# Mutating a minibinder against regulator of G-protein signalling 3

The starting design was a 91-residue, mostly helical minibinder whose tail lay between a strand and a helix of its target, a domain of regulator of G-protein signalling 3 (isoform 1). All structures and binding effects described here were computed, and none has been checked by experiment.

Target sequence: SMRYRQITIPRGKDGFGFTICCDSPVRVQAVDSGGPAERAGLQQLDTVLQLNERPVEHWKCVELAHEIRSCPSEIILLVWRMVPQVKPGPD

Starting binder sequence: NEDEGLTEEEKILKRRVKITAKYVRKWHREGKTGEEVAKLLKTKDPEMQMLRDVMANHAKPLSDYLRDNGFDEPEAFLREINAELGVYVID

Modelled complex:
């Protein structure tokens, strides 16, 4: 099933601590171990839907990366996250 | 003794980062552009696939290792390559 999550990530010394890839919509490629994104709960494969309450699901990947990099202190992401459904065996 | 307390998984990553860094240094020394490097990486060779994985999923430890070993501004060269691969590190 799909879950929506709002995640606030403070900018750290080395940035926000994650990598995106150019899926449509943009998806989280990796989250740095021990970094701000990990501590804030961002996960690999999250799909990015909003940045700072602005819809970004149709933005070009490079534009989103540049906009996030320009944020001086924190970002607020709305993501959706697919949780695979695991059915137990026959009842 | 920096290996003390590392899991097997962490040791494997450390080795893969070293191998990837060796290729990155070689390509940079040869004067290859990010586009030229990306073309070399876009093959079915398992070693090239491993390099892409490290660059996309473990960018921070890779750039830290390169910098610690004398590579000036490794993020700039890595961004050049990663942009051709559709990956953006948010640093």

In the binder's tail, Gly86 formed a backbone hydrogen bond with target Cys22, Tyr88 with target Ile20, and Ile90 with target Phe16 and Phe18. Tyr88 also rested against target Ile20, Cys22, Cys61, Val62 and Ala65, while Ile90 nestled among target Phe16, Phe18, Ile20, Ala65 and Ile68. The backbone of binder Val89 hydrogen-bonded to target Arg69, which also formed a salt bridge with binder Asp91.

From the binder's helices, Ala56 and Asn57 met target Gln29, and Lys60 formed a salt bridge with target Asp14 while touching target Asp32. Binder Arg79 lay near the similarly charged target Arg69. Each variant was made from, and compared with, the best design so far, called the incumbent.

## Lys60→Glu and Tyr88→Ile

The calculation strongly disfavored Lys60→Glu with Tyr88→Ile. No reliable binding pose emerged, so new contacts could not be assigned. Reversing a charge beside target Asp14 and removing the tail's aromatic ring were both plausible causes.

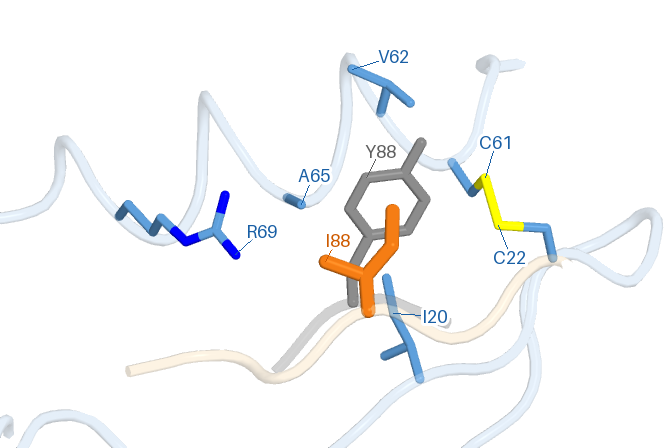
Tyr88→Ile is shown near target Ile20, Val62 and Ala65, with the old side chain gray, the new one orange and target residues blue. Only one of the repeated predictions is pictured each time, with dashes for its possible hydrogen bonds; the text counts only contacts that most of the models share.

## Lys60→Leu and Tyr88→Leu

Leucine at both positions 60 and 88 was far inferior by the score. Again the binder could not be placed with confidence. Leucine offers neither lysine's charge nor tyrosine's broad face, and either loss could have mattered.

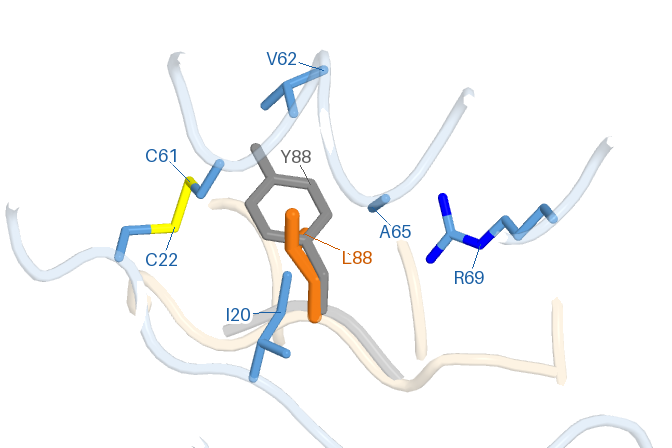
Tyr88→Leu is shown near target Ile20, Cys61 and Val62.

## Ser63→Lys and Ile90→Val

Ser63→Lys with Ile90→Val was computed to be favorable, and this variant became the incumbent. Serine had made no consistent target contact, whereas Lys63 reached from helix 4 to form a salt bridge with target Asp14. The smaller Val90 kept the backbone bonds but no longer rested against target Phe16 or Ile20.

Binder Val89 also gained contact with target Thr19, and binder Asp64 approached the like charge of target Asp14. The new salt bridge may explain the gain, but neither mutation was tested alone.

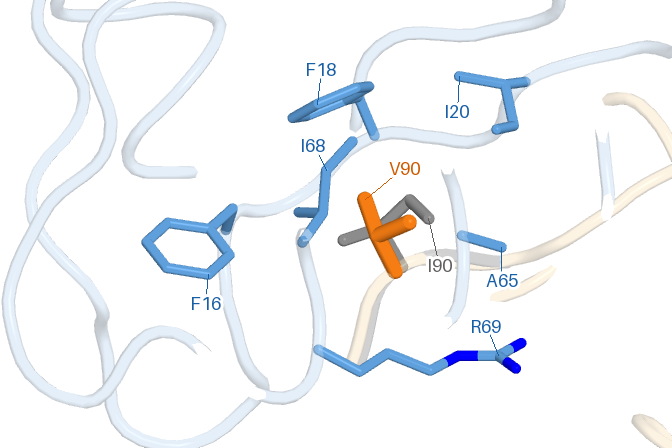
Ile90→Val is shown among target Phe16, Phe18, Ile20 and Ile68.

## Lys60→Gln and Val90→Leu

Combining Lys60→Gln with Val90→Leu was expected to hurt. Gln60 traded the salt bridge to target Asp14 for a hydrogen bond, while Leu90 extended to target Thr19 and Ile20. Binder Ala56 left target Gln29 and made a backbone hydrogen bond to target Thr19. The extra tail contacts apparently did not offset the changes on the helices.

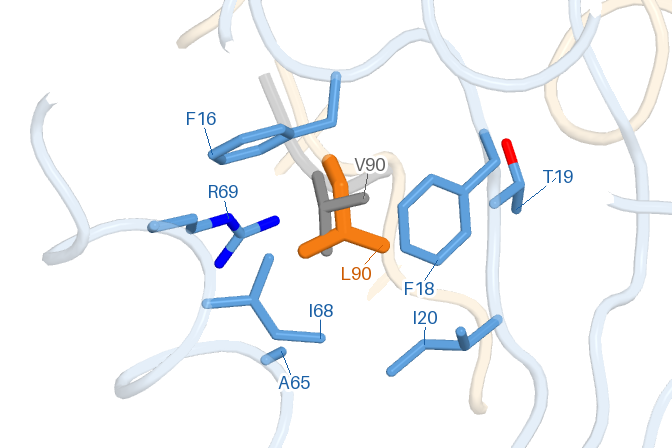
Val90→Leu is shown among target Phe18, Thr19, Ile20 and Ile68.

## Gly86→Asp and Tyr88→Lys

Gly86→Asp with Tyr88→Lys was computed to be highly unfavorable. The pose became uncertain. Lysine's charge would suit the nonpolar surface under Tyr88 poorly, and aspartate might not adopt the backbone shape that let Gly86 pair with target Cys22.

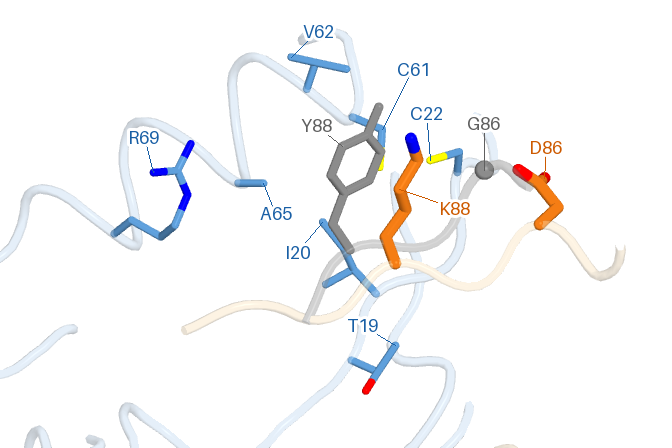
Tyr88→Lys and Gly86→Asp are shown with target Ile20, Cys22 and Val62.

## Lys60→Met and Lys63→Arg

By the score, Lys60→Met with Lys63→Arg was greatly inferior. Met60 still touched target Asp32, but Arg63 found no lasting partner despite its positive charge. Neither position now formed a salt bridge with target Asp14, a likely reason for the decline.

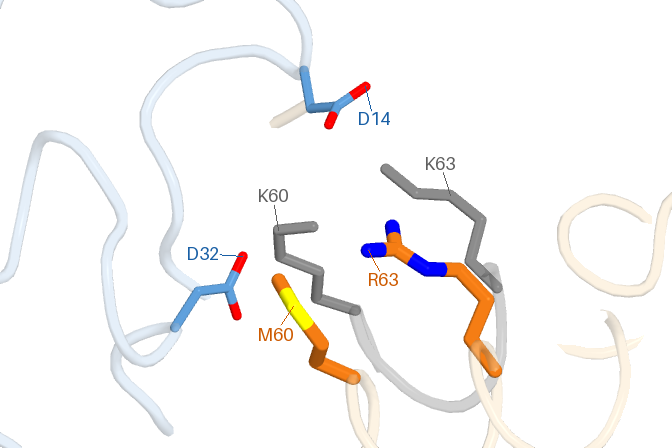
Lys60→Met and Lys63→Arg are shown with target Asp14 and Asp32.

## Ala56→Met

The calculation favored Ala56→Met, and the mutation was carried forward. On helix 3, alanine had rested against target Gln29; methionine only grazed target Thr19, Gln29 and Ala30. Contact with target Thr19 also passed from binder Val89 to binder Val87. A flexible side chain may have let the binder settle differently, although such light contacts do not clearly explain the gain.

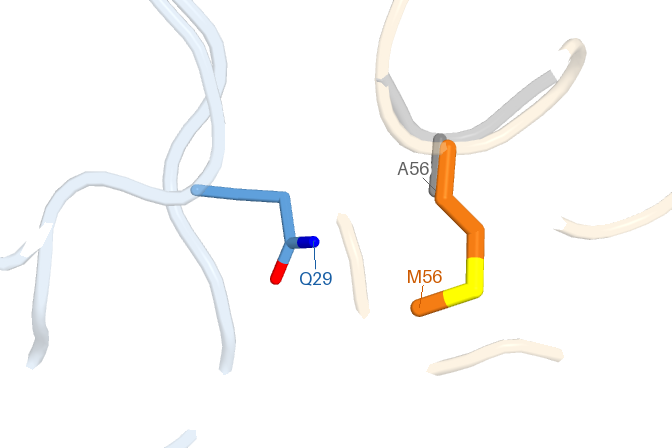
Ala56→Met is shown beside target Gln29.

## Arg79→Asp and Asp91→Leu

Arg79→Asp with Asp91→Leu was expected to hurt badly. The binder adopted a different pose, with Asp79 making no regular target contact. Asp91 had held target Arg69 by a salt bridge and target Arg11 by a backbone hydrogen bond. Leu91 instead entered the hydrophobic site around target Phe18, Ala65 and Ile68, suggesting that a nonpolar last residue competed with Val90 and shifted the tail.

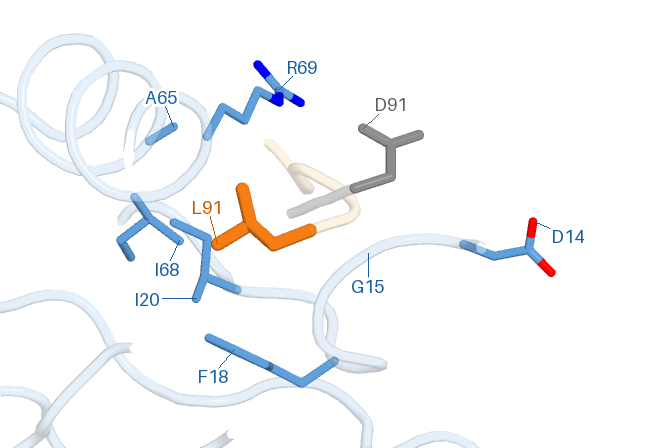
Asp91→Leu is shown with target Phe18, Ile20, Ile68 and Arg69.

## Asn57→Gln and Val87→Arg

The variant carrying Asn57→Gln and Val87→Arg was heavily disfavored by the calculation. It yielded no trustworthy pose. Asn57 had hydrogen-bonded to target Gln29, and Val87 had lain against target Thr19, Cys21 and Gln29, so longer side chains may have crowded this shared patch.

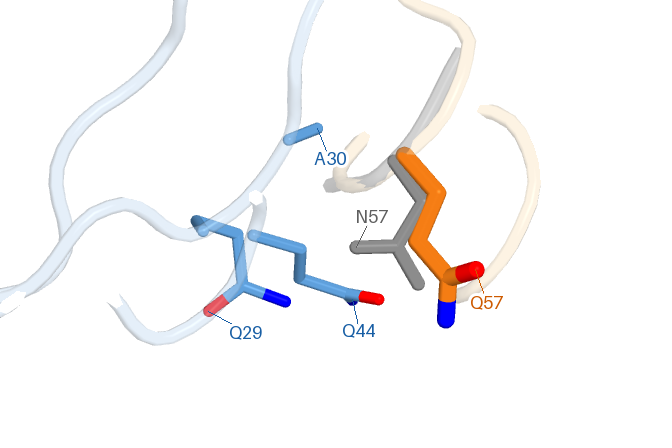
Asn57→Gln is shown near target Gln29, Ala30 and Gln44, with the variant laid onto the earlier design's pose.

## Glu2→Pro

Glu2→Pro was computed to be roughly neutral and was not retained. Neither residue engaged the target from this loop near the binder's N-terminus.

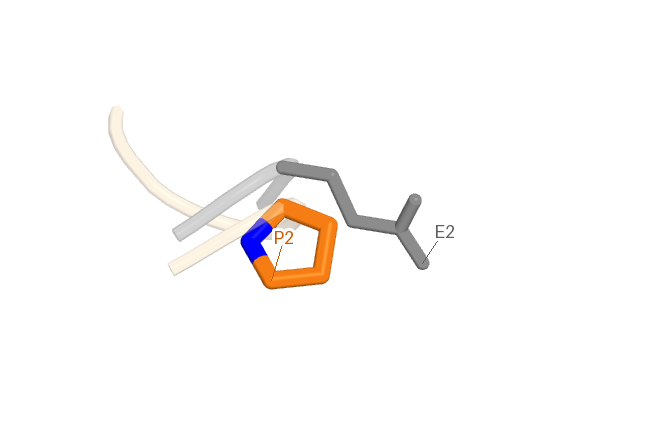
Glu2→Pro is shown with no target residue close enough to draw.

## Lys63→Phe and Tyr88→His

Lys63→Phe with Tyr88→His was inferior by the score. Lys63 only brushed target Asp14 in this incumbent, and Phe63 made no stable contact. His88 preserved the backbone bond but lost contact with target Cys22. Its smaller, more polar ring may have covered the surface less well.

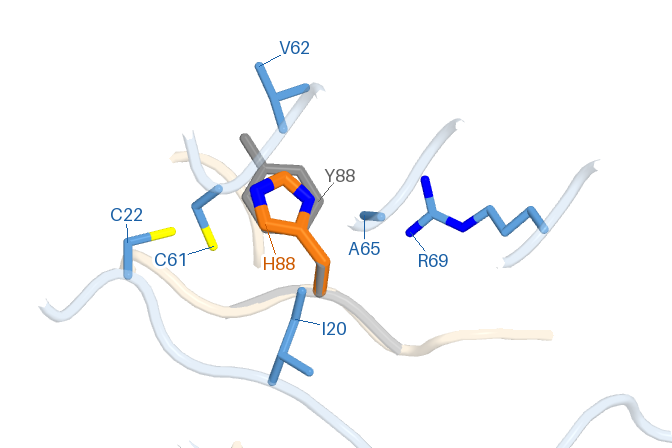
Tyr88→His is shown with target Ile20, Cys22 and Val62.

## Met56→Phe

On its own, Met56→Phe was computed to be very unfavorable. Phenylalanine pressed against target Gln29, contact with target Thr19 reverted from binder Val87 to Val89, and binder Asp91 lost its salt bridge to target Arg69. The rigid ring perhaps disturbed the tail where alanine and pliable methionine could fit.

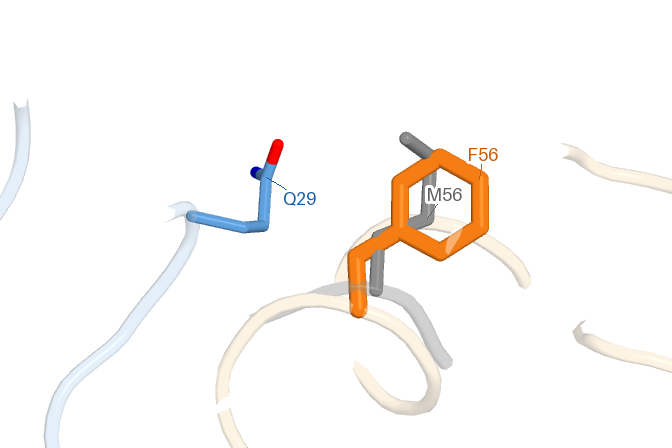
Met56→Phe is shown beside target Gln29.

## Val90→Leu

Val90→Leu alone was about level by the score, so valine stayed. Leucine added contact with target Ile20 and a backbone bond to target Gly17, but binder Asp91 lost its salt bridge to target Arg69. This near tie suggested that Lys60→Gln had contributed to the earlier decline of the paired mutations, although the incumbent had since changed.

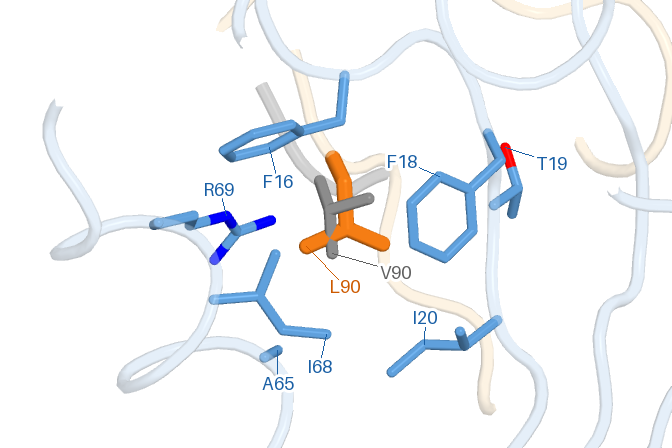
Val90→Leu is shown with target Phe18, Ile20 and Arg69.

## Gly86→Leu and Tyr88→Phe

The calculation sharply disfavored Gly86→Leu with Tyr88→Phe. The binder's placement was unresolved. Because phenylalanine preserves tyrosine's ring, suspicion fell on the bulky replacement for glycine beside target Cys22.

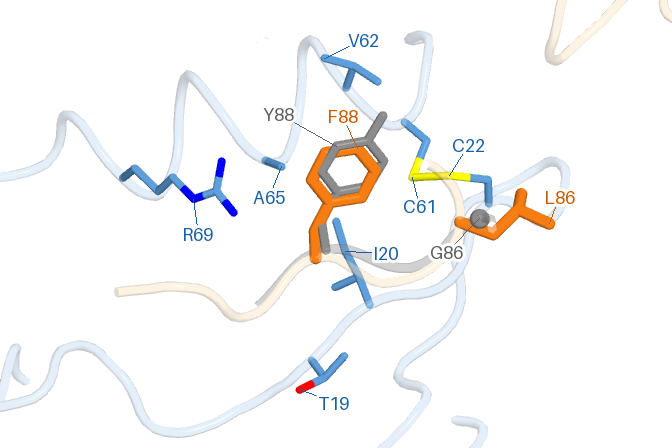
Tyr88→Phe and Gly86→Leu are shown with target Ile20, Cys22 and Val62.

## Leu51→Ala and Asn82→Gln

Together, Leu51→Ala and Asn82→Gln were expected to help, and both entered the incumbent. These positions, on helices 3 and 5, had no persistent target contact before or after mutation. The contacts therefore left this gain unexplained.

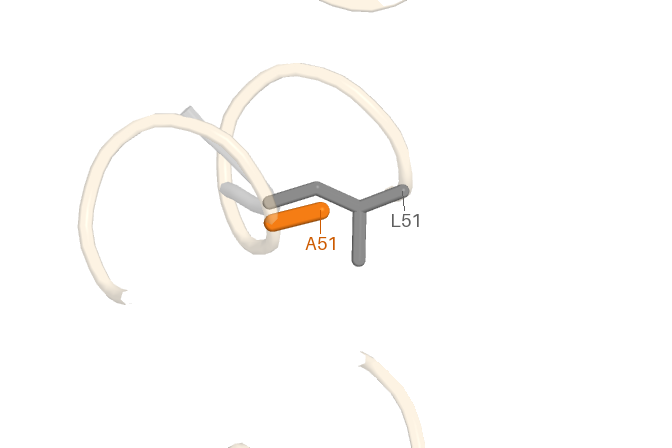
Leu51→Ala is shown with no target residue near enough to draw.

## Lys63→Glu and Tyr88→Phe

Lys63→Glu with Tyr88→Phe was expected to make little difference, and the incumbent stood. Phe88 reproduced tyrosine's contacts, implying that the hydroxyl was dispensable and strengthening the case against Gly86→Leu. Glu63 lost the salt bridge to target Asp14, perhaps tolerably because binder Lys60 remained. Binder Asp91 also gained a backbone hydrogen bond to target Arg11.

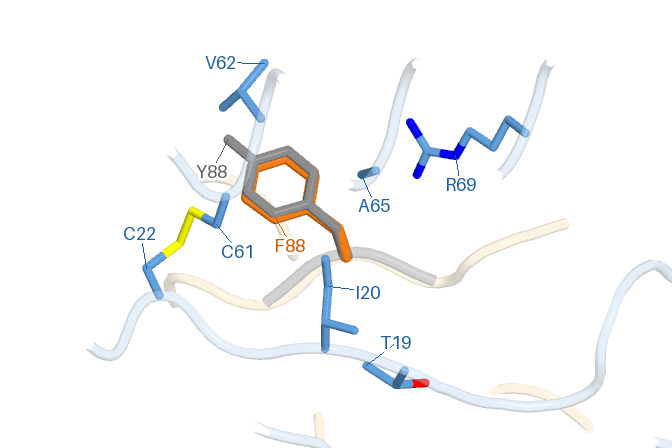
Tyr88→Phe is shown with target Ile20, Cys22, Cys61 and Val62.

## Gly86→Ala and Tyr88→Trp

Pairing Gly86→Ala with Tyr88→Trp was far inferior by the score. No dependable pose was found. Even a methyl group might hinder pairing with target Cys22, or tryptophan might be too large for tyrosine's site.

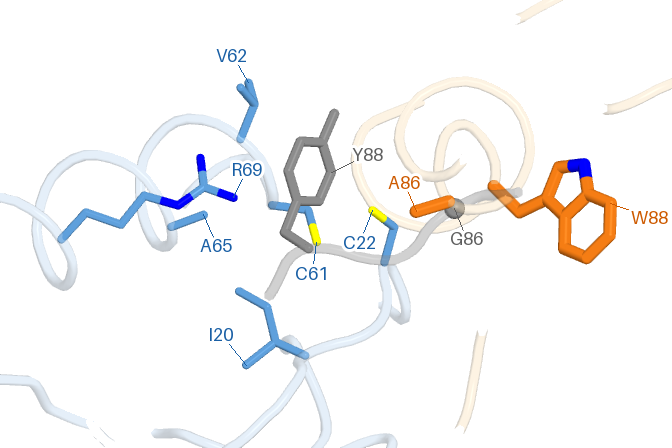
Tyr88→Trp and Gly86→Ala are shown near target Ile20, Cys22 and Val62, with the variant laid onto the earlier design's pose.

## Lys60→Glu

Lys60→Glu by itself was expected to hurt severely. In place of lysine's salt bridge, glutamate set a negative charge against target Asp14 and Asp32. Repulsion was the likely cause, and it may also have affected the earlier pairing with Tyr88→Ile.

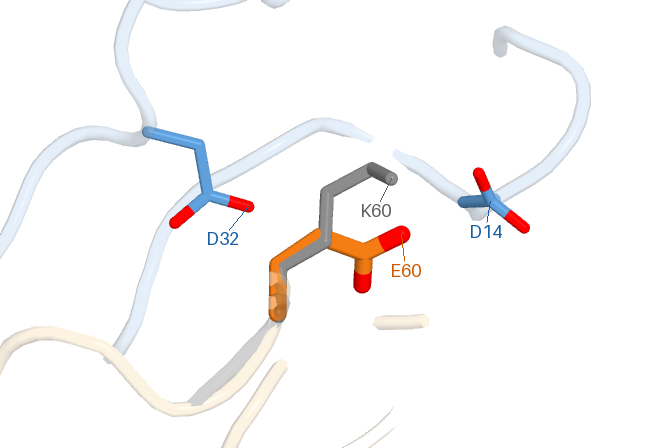
Lys60→Glu is shown with target Asp14 and Asp32.

## Lys60→Ala and Val89→Leu

The calculation was essentially indifferent to Lys60→Ala with Val89→Leu, and neither was kept. Ala60 lost the salt bridge and only skimmed target Asp32. Leu89 retained the backbone bond to target Arg69, and binder Asp91 gained one to target Arg11.

Lys60 thus seemed dispensable here, possibly because binder Lys63 remained or Leu89 compensated. The contacts did not settle why the earlier variant with Gln60, which also retained Lys63, had fared worse.

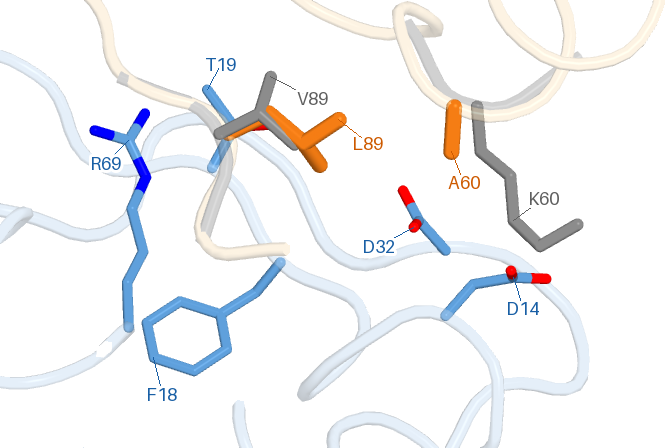
Val89→Leu and Lys60→Ala are shown with target Asp14, Thr19, Asp32 and Arg69.

## The final design and the target's preferences

The best design carried Leu51→Ala, Ala56→Met, Ser63→Lys, Asn82→Gln and Ile90→Val. It was far superior to the starting design by the score, and its interface was predicted with confidence.

Final binder sequence: NEDEGLTEEEKILKRRVKITAKYVRKWHREGKTGEEVAKLLKTKDPEMQMARDVMMNHAKPLKDYLRDNGFDEPEAFLREIQAELGVYVVD

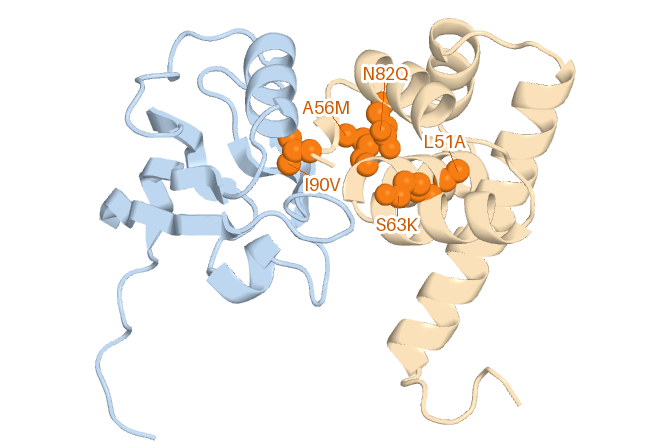
The final complex is shown with the target pale blue, the binder pale orange and side chains that differ from the start as orange spheres.

The predictions favored a binder tail that paired its backbone with the target from Phe16 to Cys22. On the binder, this meant tyrosine or phenylalanine at 88, an aliphatic residue such as valine or leucine at 90, and Asp91 facing target Arg69. Gly86 appeared worth preserving, although it was never changed without Tyr88. So did Asn57 and Val87, which were only changed together.

On the binder's helices, the predictions favored flexible methionine at 56 and lysine near target Asp14, with at least one retained at 60 or 63. The clearest features to avoid were glutamate at 60 and phenylalanine at 56. Paired mutations also cautioned, less directly, against a hydrophobic last residue and against nonaromatic, more polar or oversized side chains at 88.